Fitting a nanobody to a mixed polar and aromatic surface

A protein surface that mixes aromatic rings, charged groups and exposed backbone poses an awkward chemical problem. The rings offer nonpolar area to cover, but any polar group buried along the way loses its water and needs a new hydrogen-bond partner. The target here, an Lcl C-terminal domain-containing protein from Xanthomonadales, presents such a surface across its strands and adjoining loops.

The target sequence is: MLTLKIHPEGTVDIGIDSPAAGITVSAPAPLLPPKLEWSATLCDGKSVDYAAAEKACAALGEGWRLPTRMELESILDLTRHNPAIDTVRFPDTKSDWYWTSTPCSWAPSCAWIVSFDRGDAGHNDRYGKACVRAVRVVSAGQ

The starting nanobody is: QVQLVETGGGLVQPGGSLRLSCTASGFTFGDNLMTWYRQAPGKQRELVAPIISTGSETNYTDSVRGRFTISRDNTKNMVYLQMNSLKPEDTAVYYCNVNGRSSWGQGTQVTVSS

The two are predicted to dock like this:
Amino acid sequence: MLTLKIHPEGTVDIGIDSPAAGITVSAPAPLLPPKLEWSATLCDGKSVDYAAAEKACAALGEGWRLPTRMELESILDLTRHNPAIDTVRFPDTKSDWYWTSTPCSWAPSCAWIVSFDRGDAGHNDRYGKACVRAVRVVSAGQ
Amino acid sequence: QVQLVETGGGLVQPGGSLRLSCTASGFTFGDNLMTWYRQAPGKQRELVAPIISTGSETNYTDSVRGRFTISRDNTKNMVYLQMNSLKPEDTAVYYCNVNGRSSWGQGTQVTVSS
Repeated sequence: MLTLKIHPEGTVDIGIDSPAAGITVSAPAPLLPPKLEWSATLCDGKSVDYAAAEKACAALGEGWRLPTRMELESILDLTRHNPAIDTVRFPDTKSDWYWTSTPCSWAPSCAWIVSFDRGDAGHNDRYGKACVRAVRVVSAGQ
Repeated sequence: QVQLVETGGGLVQPGGSLRLSCTASGFTFGDNLMTWYRQAPGKQRELVAPIISTGSETNYTDSVRGRFTISRDNTKNMVYLQMNSLKPEDTAVYYCNVNGRSSWGQGTQVTVSS
């Protein structure tokens, strides 16, 4: 019996462990993306600097943080604008820029921001201001 | 609406100086990073210099470092670019920008010609 095992890093083991002429391919279970939990817009909808944004997220409890750019962009709805989001699910979203934790390397002390007016990406420095929405990773099935 | 108005461009000889100004409106100026960009004919728009919202930190693309100085006046909602020791390769339309947004002014032409 010919066996085939595919490892998560993409390597493949091939073995023969039976006189029967068969091939069994064993692939790892697909990695699921982490499930995310989102807060309301924080700071009463006001734009705040980066340090205040981090503090507002931390005040929600363990695991709450600013989203990465990729995480925050995942809740954009580019079929809409002003705001570019599902307002049934996120009724308190400002049509404004929101902080991410993703740094930008070509400007001093800056991070990416995401617009929920039209879905653009931009950047601001840590003393500049933007709106805040926190995220927390929630394990699947827990 | 964001509005950005660039002024101060002109024709200058190599080695000369110009000071560009940008008047900004339609957003809270003091809360936002500002950047000068430039676009030479037939080339992509390139970053020249960012300045953080407080004005205390700046950076420069390598080709202008030591020759150009970015500054801002948050009481007047203005950002400036002092350009010294100008070279023909500095010839471009110069634009200011807020946060890297897709809103652009008309720009101001700088021409360095012997």

All structures and binding effects below are computed predictions, not experimental findings. Residues are numbered sequentially along each chain, without an antibody numbering scheme. Each round makes one change to the baseline, the best design so far.

What does T35→N do in the binder's CDR1 loop, where threonine only grazes the target's H123? Predicted affinity rises. Asparagine forms a hydrogen bond to H123, although binder N32 loses its bond to target N124. The amide reaches farther than threonine's hydroxyl, which probably lets it meet the histidine. N35 joins the baseline.

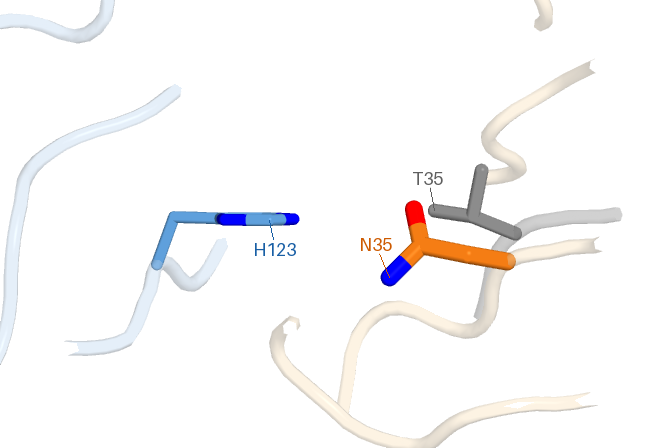
T35→N beside target H123, with the old side chain in gray, the new one in orange and the target's residues in blue. Each close-up shows one of several predicted models, with close polar atoms joined by dashes; the description keeps to bonds found in a majority of the models.

How does R101→T fare in CDR3, where the arginine lies against the target's W97? It comes out behind in the prediction. Threonine still touches W97, and binder S102 even gains a hydrogen bond to target D120. A short side chain may be a poor substitute for arginine's long chain and flat, charged tip, which pair well with aromatic rings. R101 stays.

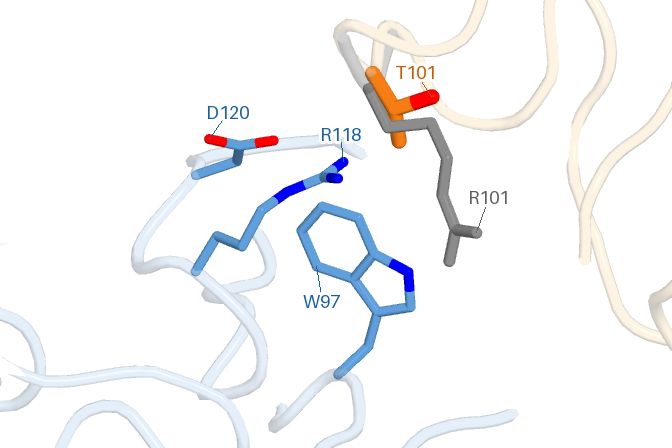
R101→T with target W97, R118 and D120.

What happens with G100→L, at a CDR3 glycine that just brushes the target's A121 and H123? Predicted affinity falls sharply. Leucine rests against target W112 and H123, but binder N35 loses its hydrogen bond to H123, and binder N99 loses its backbone pairing with that residue. The added bulk seems to disturb the loop's fit against the strand, so the glycine is kept.

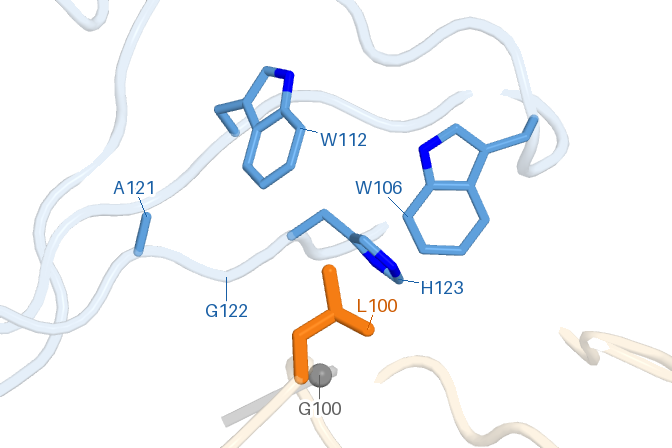
G100→L with target W106, W112, A121, G122 and H123.

Next door, binder N99 sits against the target's I113 and pairs backbone to backbone with H123. What does N99→H do? The variant is far less likely to bind, by the model, which finds no reliable placement for it. There are no new contacts to interpret, but a rigid ring may not fit where the smaller amide does.

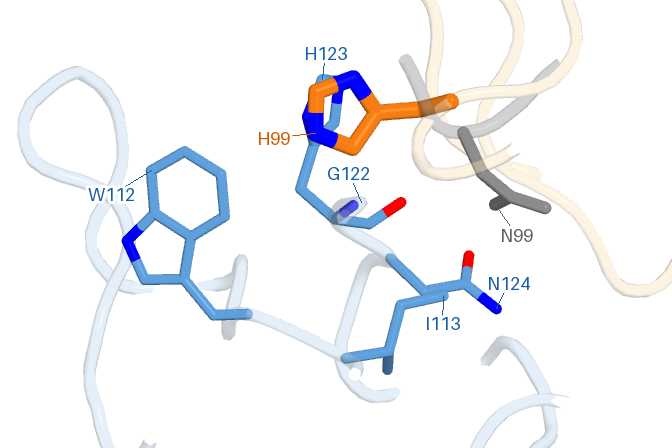
N99→H laid onto the earlier design's pose, with target W112, I113, G122, H123 and N124.

In CDR2, binder S53 hydrogen-bonds to the target's D125 through both backbone and side chain, and also to the backbone of G128. Where does S53→G lead? Predicted affinity drops steeply, and the model cannot settle on a complex. Glycine has no hydroxyl and makes the backbone more flexible, either of which could undo this polar anchor.

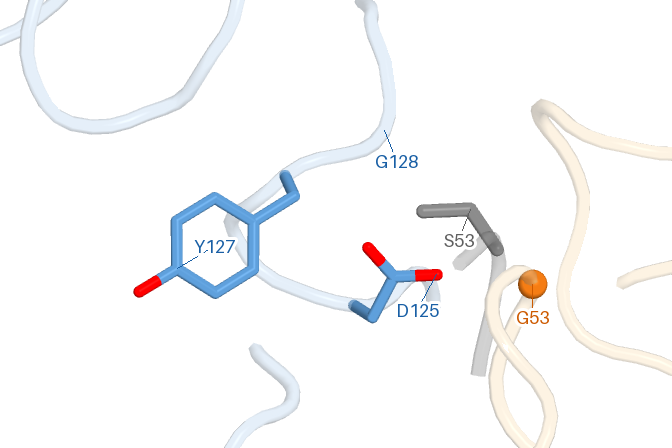
S53→G with target D125, Y127 and G128.

What about N99→L, given that the asparagine touches the target's nonpolar I113 as well as bonding to H123? It comes out far behind in the prediction, without a dependable pose. Leucine resembles asparagine in shape but is bulkier and cannot hydrogen-bond through its side chain. A hydrophobic neighbor is apparently not enough to make this a hydrophobic position.

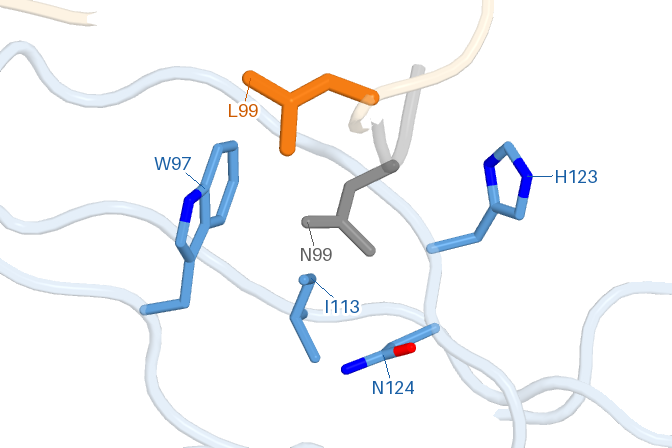
N99→L with target W97, I113, H123 and N124.

How does R101→I change things, with isoleucine replacing the arginine on the target's W97? Predicted affinity decreases greatly. Isoleucine contacts W97 and D120, and binder N32 regains its bond to target N124, but the bond from binder N35 to H123 disappears, as does binder T54's contact with target Y127. Placing hydrocarbon against an aspartate may be costly, and the distant losses suggest a wider disturbance.

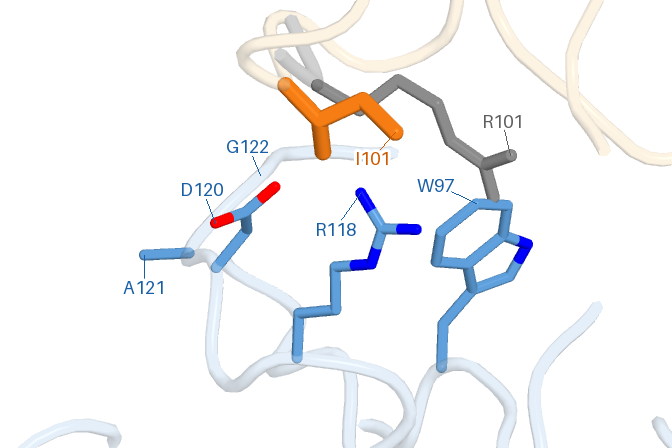
R101→I with target W97, R118, D120, A121 and G122.

Back in CDR1, binder L33 packs against the target's H123 and N124 while its backbone bonds to N124. What is the effect of L33→Q? The design is less likely to bind, by the model. Glutamine keeps the backbone bond and trades the packing for a hydrogen bond to H123. That bond probably fails to repay the cost of stripping water from the amide and giving up nonpolar contact.

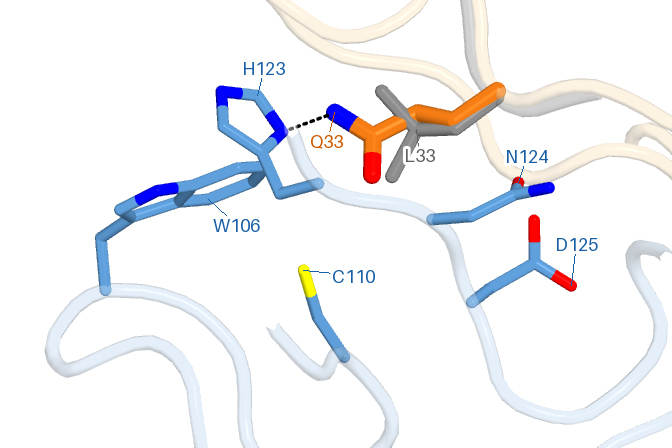
L33→Q with target W106, C110, H123, N124 and D125.

And L33→I, which puts an isomer in place of that leucine against the target's H123 and N124? Predicted affinity increases. Isoleucine makes the same contacts, while binder N99 now also touches target W97. The contacts explain little here, though branching nearer the backbone may give a snugger fit or a steadier loop. I33 is carried forward alongside N35.

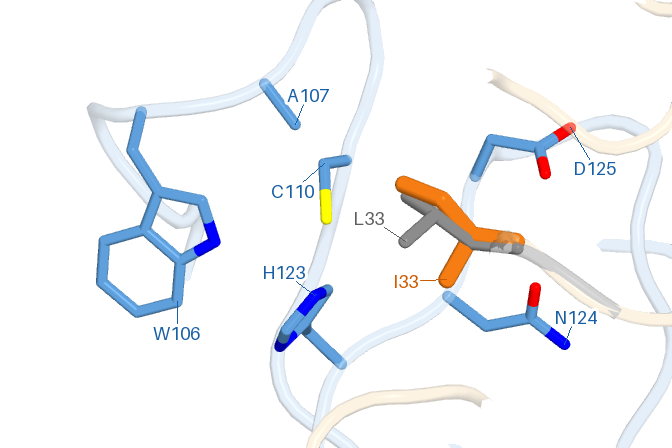
L33→I with target W106, A107, C110, H123, N124 and D125.

What does R101→W offer, swapping the arginine on the target's W97 for another tryptophan? It comes out far behind in the prediction, with no trustworthy arrangement of the two proteins. Threonine, isoleucine and tryptophan all lack arginine's charge and flexibility. Either property could matter near the target's acidic D120, although the arginine shows no salt bridge to it.

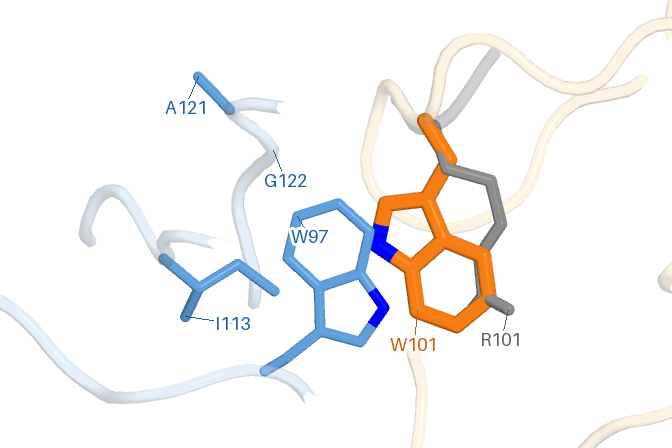
R101→W with target W97, I113, A121 and G122.

How does the model treat I33→A, which trims the side chain resting on the target's H123 and N124? Predicted affinity falls a long way. The backbone bond to N124 survives, but the packing is gone. In CDR2, binder P50 lets go of target A107, and binder I52 and E57 let go of P108. Binder R101 also ends up near the like charge of target R118. The bulk at position 33 seems to help seat the neighboring loops.

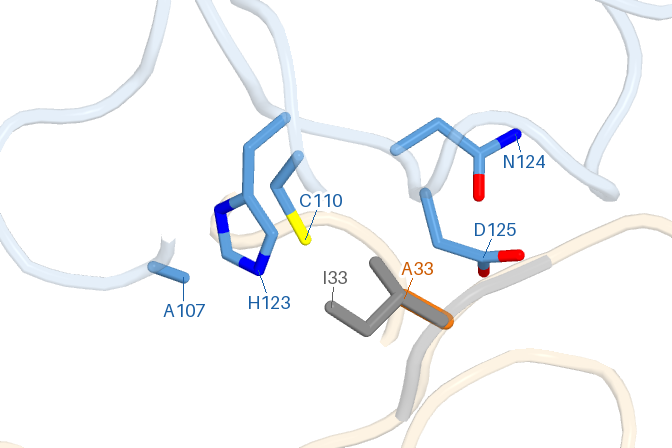
I33→A with target A107, C110, H123, N124 and D125.

What follows from S53→T, at the serine that bonds to the target's D125 and G128? Predicted affinity is essentially unchanged. Threonine keeps the backbone and side-chain bonds to D125 and adds some packing against it, but loses the bond to G128. This suggests that a small hydroxyl facing the aspartate is the important feature. The baseline keeps serine.

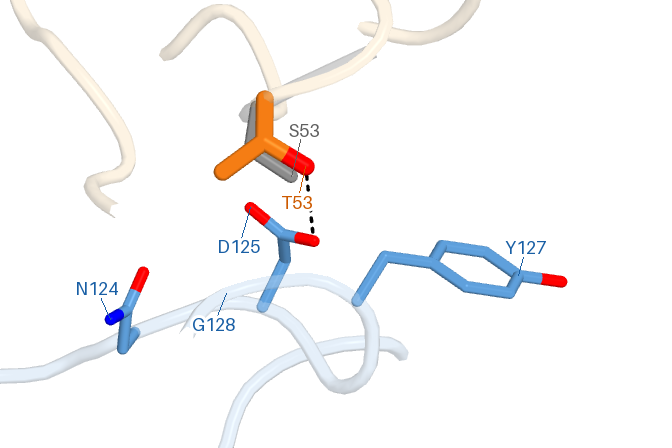
S53→T with target N124, D125, Y127 and G128.

At the far end of CDR2, binder N59 leans on the target's W106 and bonds to its backbone. What does N59→Y bring? The variant comes out about level in the prediction. Tyrosine leaves W106, settles against target A107 and P108, and bonds to target S109, as does binder E57. Meanwhile, binder P50, I52 and E57 lose their packing on A107 and P108. One set of contacts appears to replace another, and N59 remains.

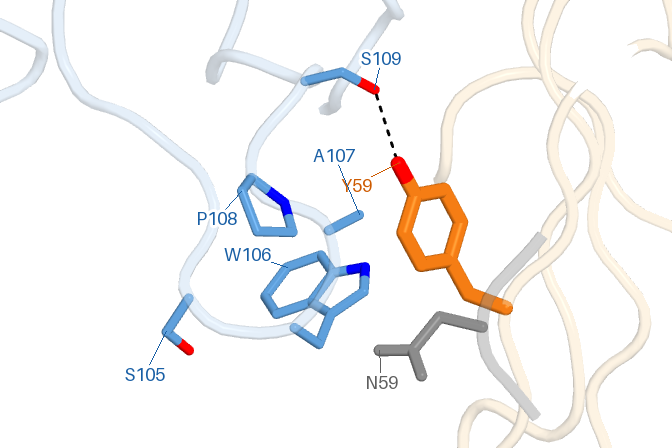
N59→Y with target S105, W106, A107, P108 and S109.

How does S53→N compare, putting an amide where the serine hydroxyl meets the target's D125 and G128? The design is much less likely to bind, by the model, and its placement becomes uncertain. Asparagine can donate hydrogen bonds too, but from farther out and at different angles. Polarity alone does not seem to satisfy this spot.

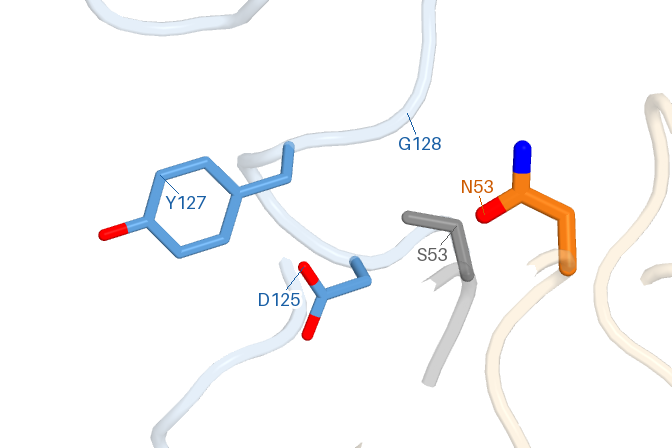
S53→N with target D125, Y127 and G128.

And S53→Y, which offers the target's D125 and G128 a phenolic hydroxyl in place of serine's? Predicted affinity decreases heavily, and no convincing complex emerges. Tyrosine holds its hydroxyl beyond a large ring, probably well past the partners that serine reaches. Of the residues tried here, only those with a hydroxyl close to the backbone hold up.

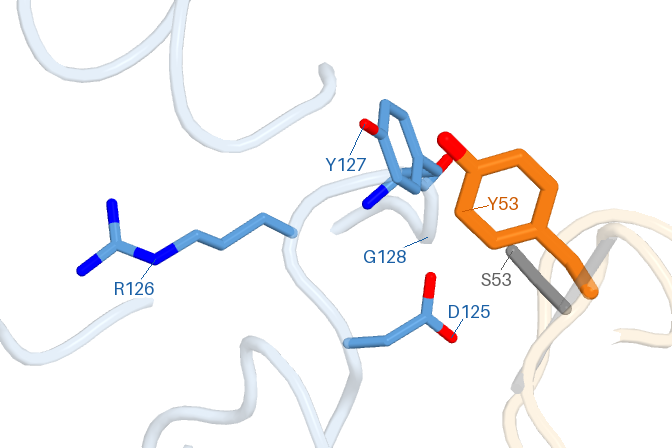
S53→Y laid onto the earlier design's pose, with target D125, R126, Y127 and G128.

Binder N99 now touches the target's W97 and I113 and still pairs with the backbone of H123. What happens under N99→G? It comes out well behind in the prediction, by a wide margin. The nanobody shifts on the target, and glycine makes only glancing contact with H123. Together with histidine and leucine, this suggests that the backbone pairing relies on a side chain of asparagine's particular size and polarity.

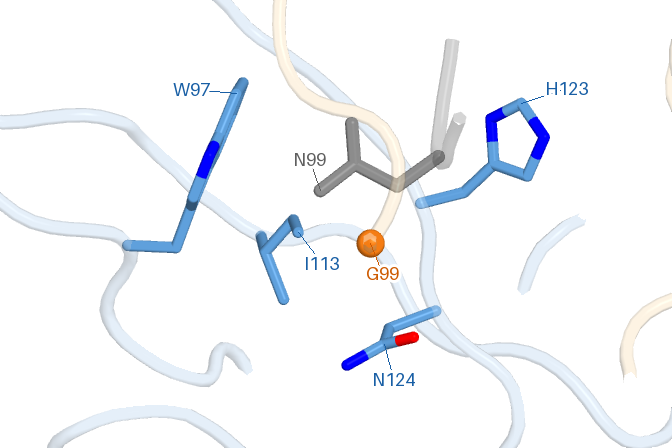
N99→G with target W97, I113, H123 and N124.

What does I33→S do, setting a small polar residue where isoleucine covers the target's H123 and N124? Predicted affinity falls sharply. Serine keeps the backbone bond to N124 and adds a bond to the backbone of H123, but the packing vanishes. As with alanine, CDR2 loses contacts with target A107 and P108. As with glutamine, a new hydrogen bond does not appear to make up for lost hydrophobic bulk.

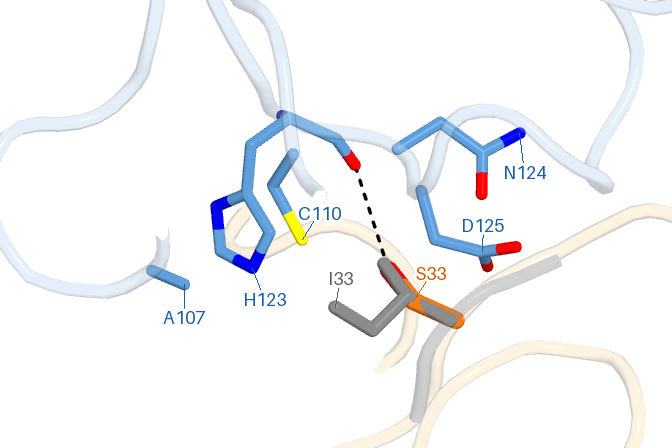
I33→S with target A107, C110, H123, N124 and D125.

The best design overall carries L33→I + T35→N. It comes out ahead of the starting nanobody in the prediction, and its interface is modelled with confidence.

Its sequence is: QVQLVETGGGLVQPGGSLRLSCTASGFTFGDNIMNWYRQAPGKQRELVAPIISTGSETNYTDSVRGRFTISRDNTKNMVYLQMNSLKPEDTAVYYCNVNGRSSWGQGTQVTVSS

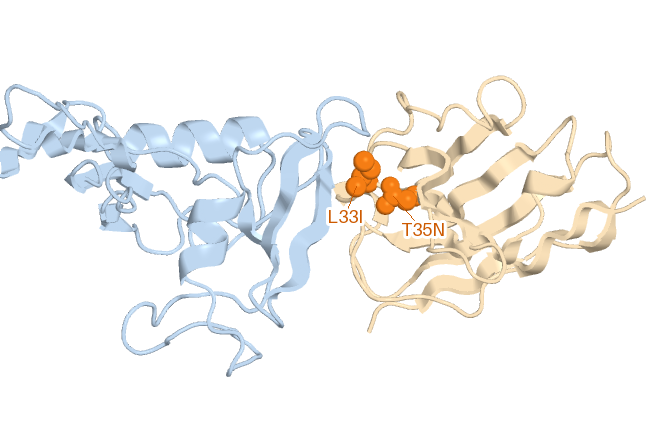
The final complex, with the target in pale blue, the binder in pale orange and the side chains that differ from the start as orange spheres.

For this target, the predictions favor a binder built around the strand running from H123 to D125. Binder position 33 wants a sizeable aliphatic side chain over H123 and N124, with isoleucine ahead of leucine. Position 35 does better with asparagine, which reaches H123. Position 53 wants serine or threonine facing D125. In CDR3, the model prefers asparagine at 99 for packing and backbone pairing, glycine at 100 where room seems scarce, and arginine at 101 against the target's W97.

Around this core, binder D31 forms a salt bridge with target K129, while binder L47, P50, I52, T54 and E57 cover the target's W106, A107, P108 and Y127. These binder positions are never varied, so their preferences are unknown. Position 59 takes asparagine or tyrosine about equally well.

The predictions disfavor small or polar residues at 33, anything tried at 53 that lacks a short hydroxyl, and every replacement tried at 99 to 101. They also argue for judging a new contact by what it displaces, since several variants gain a hydrogen bond or a patch of packing and still lose predicted affinity.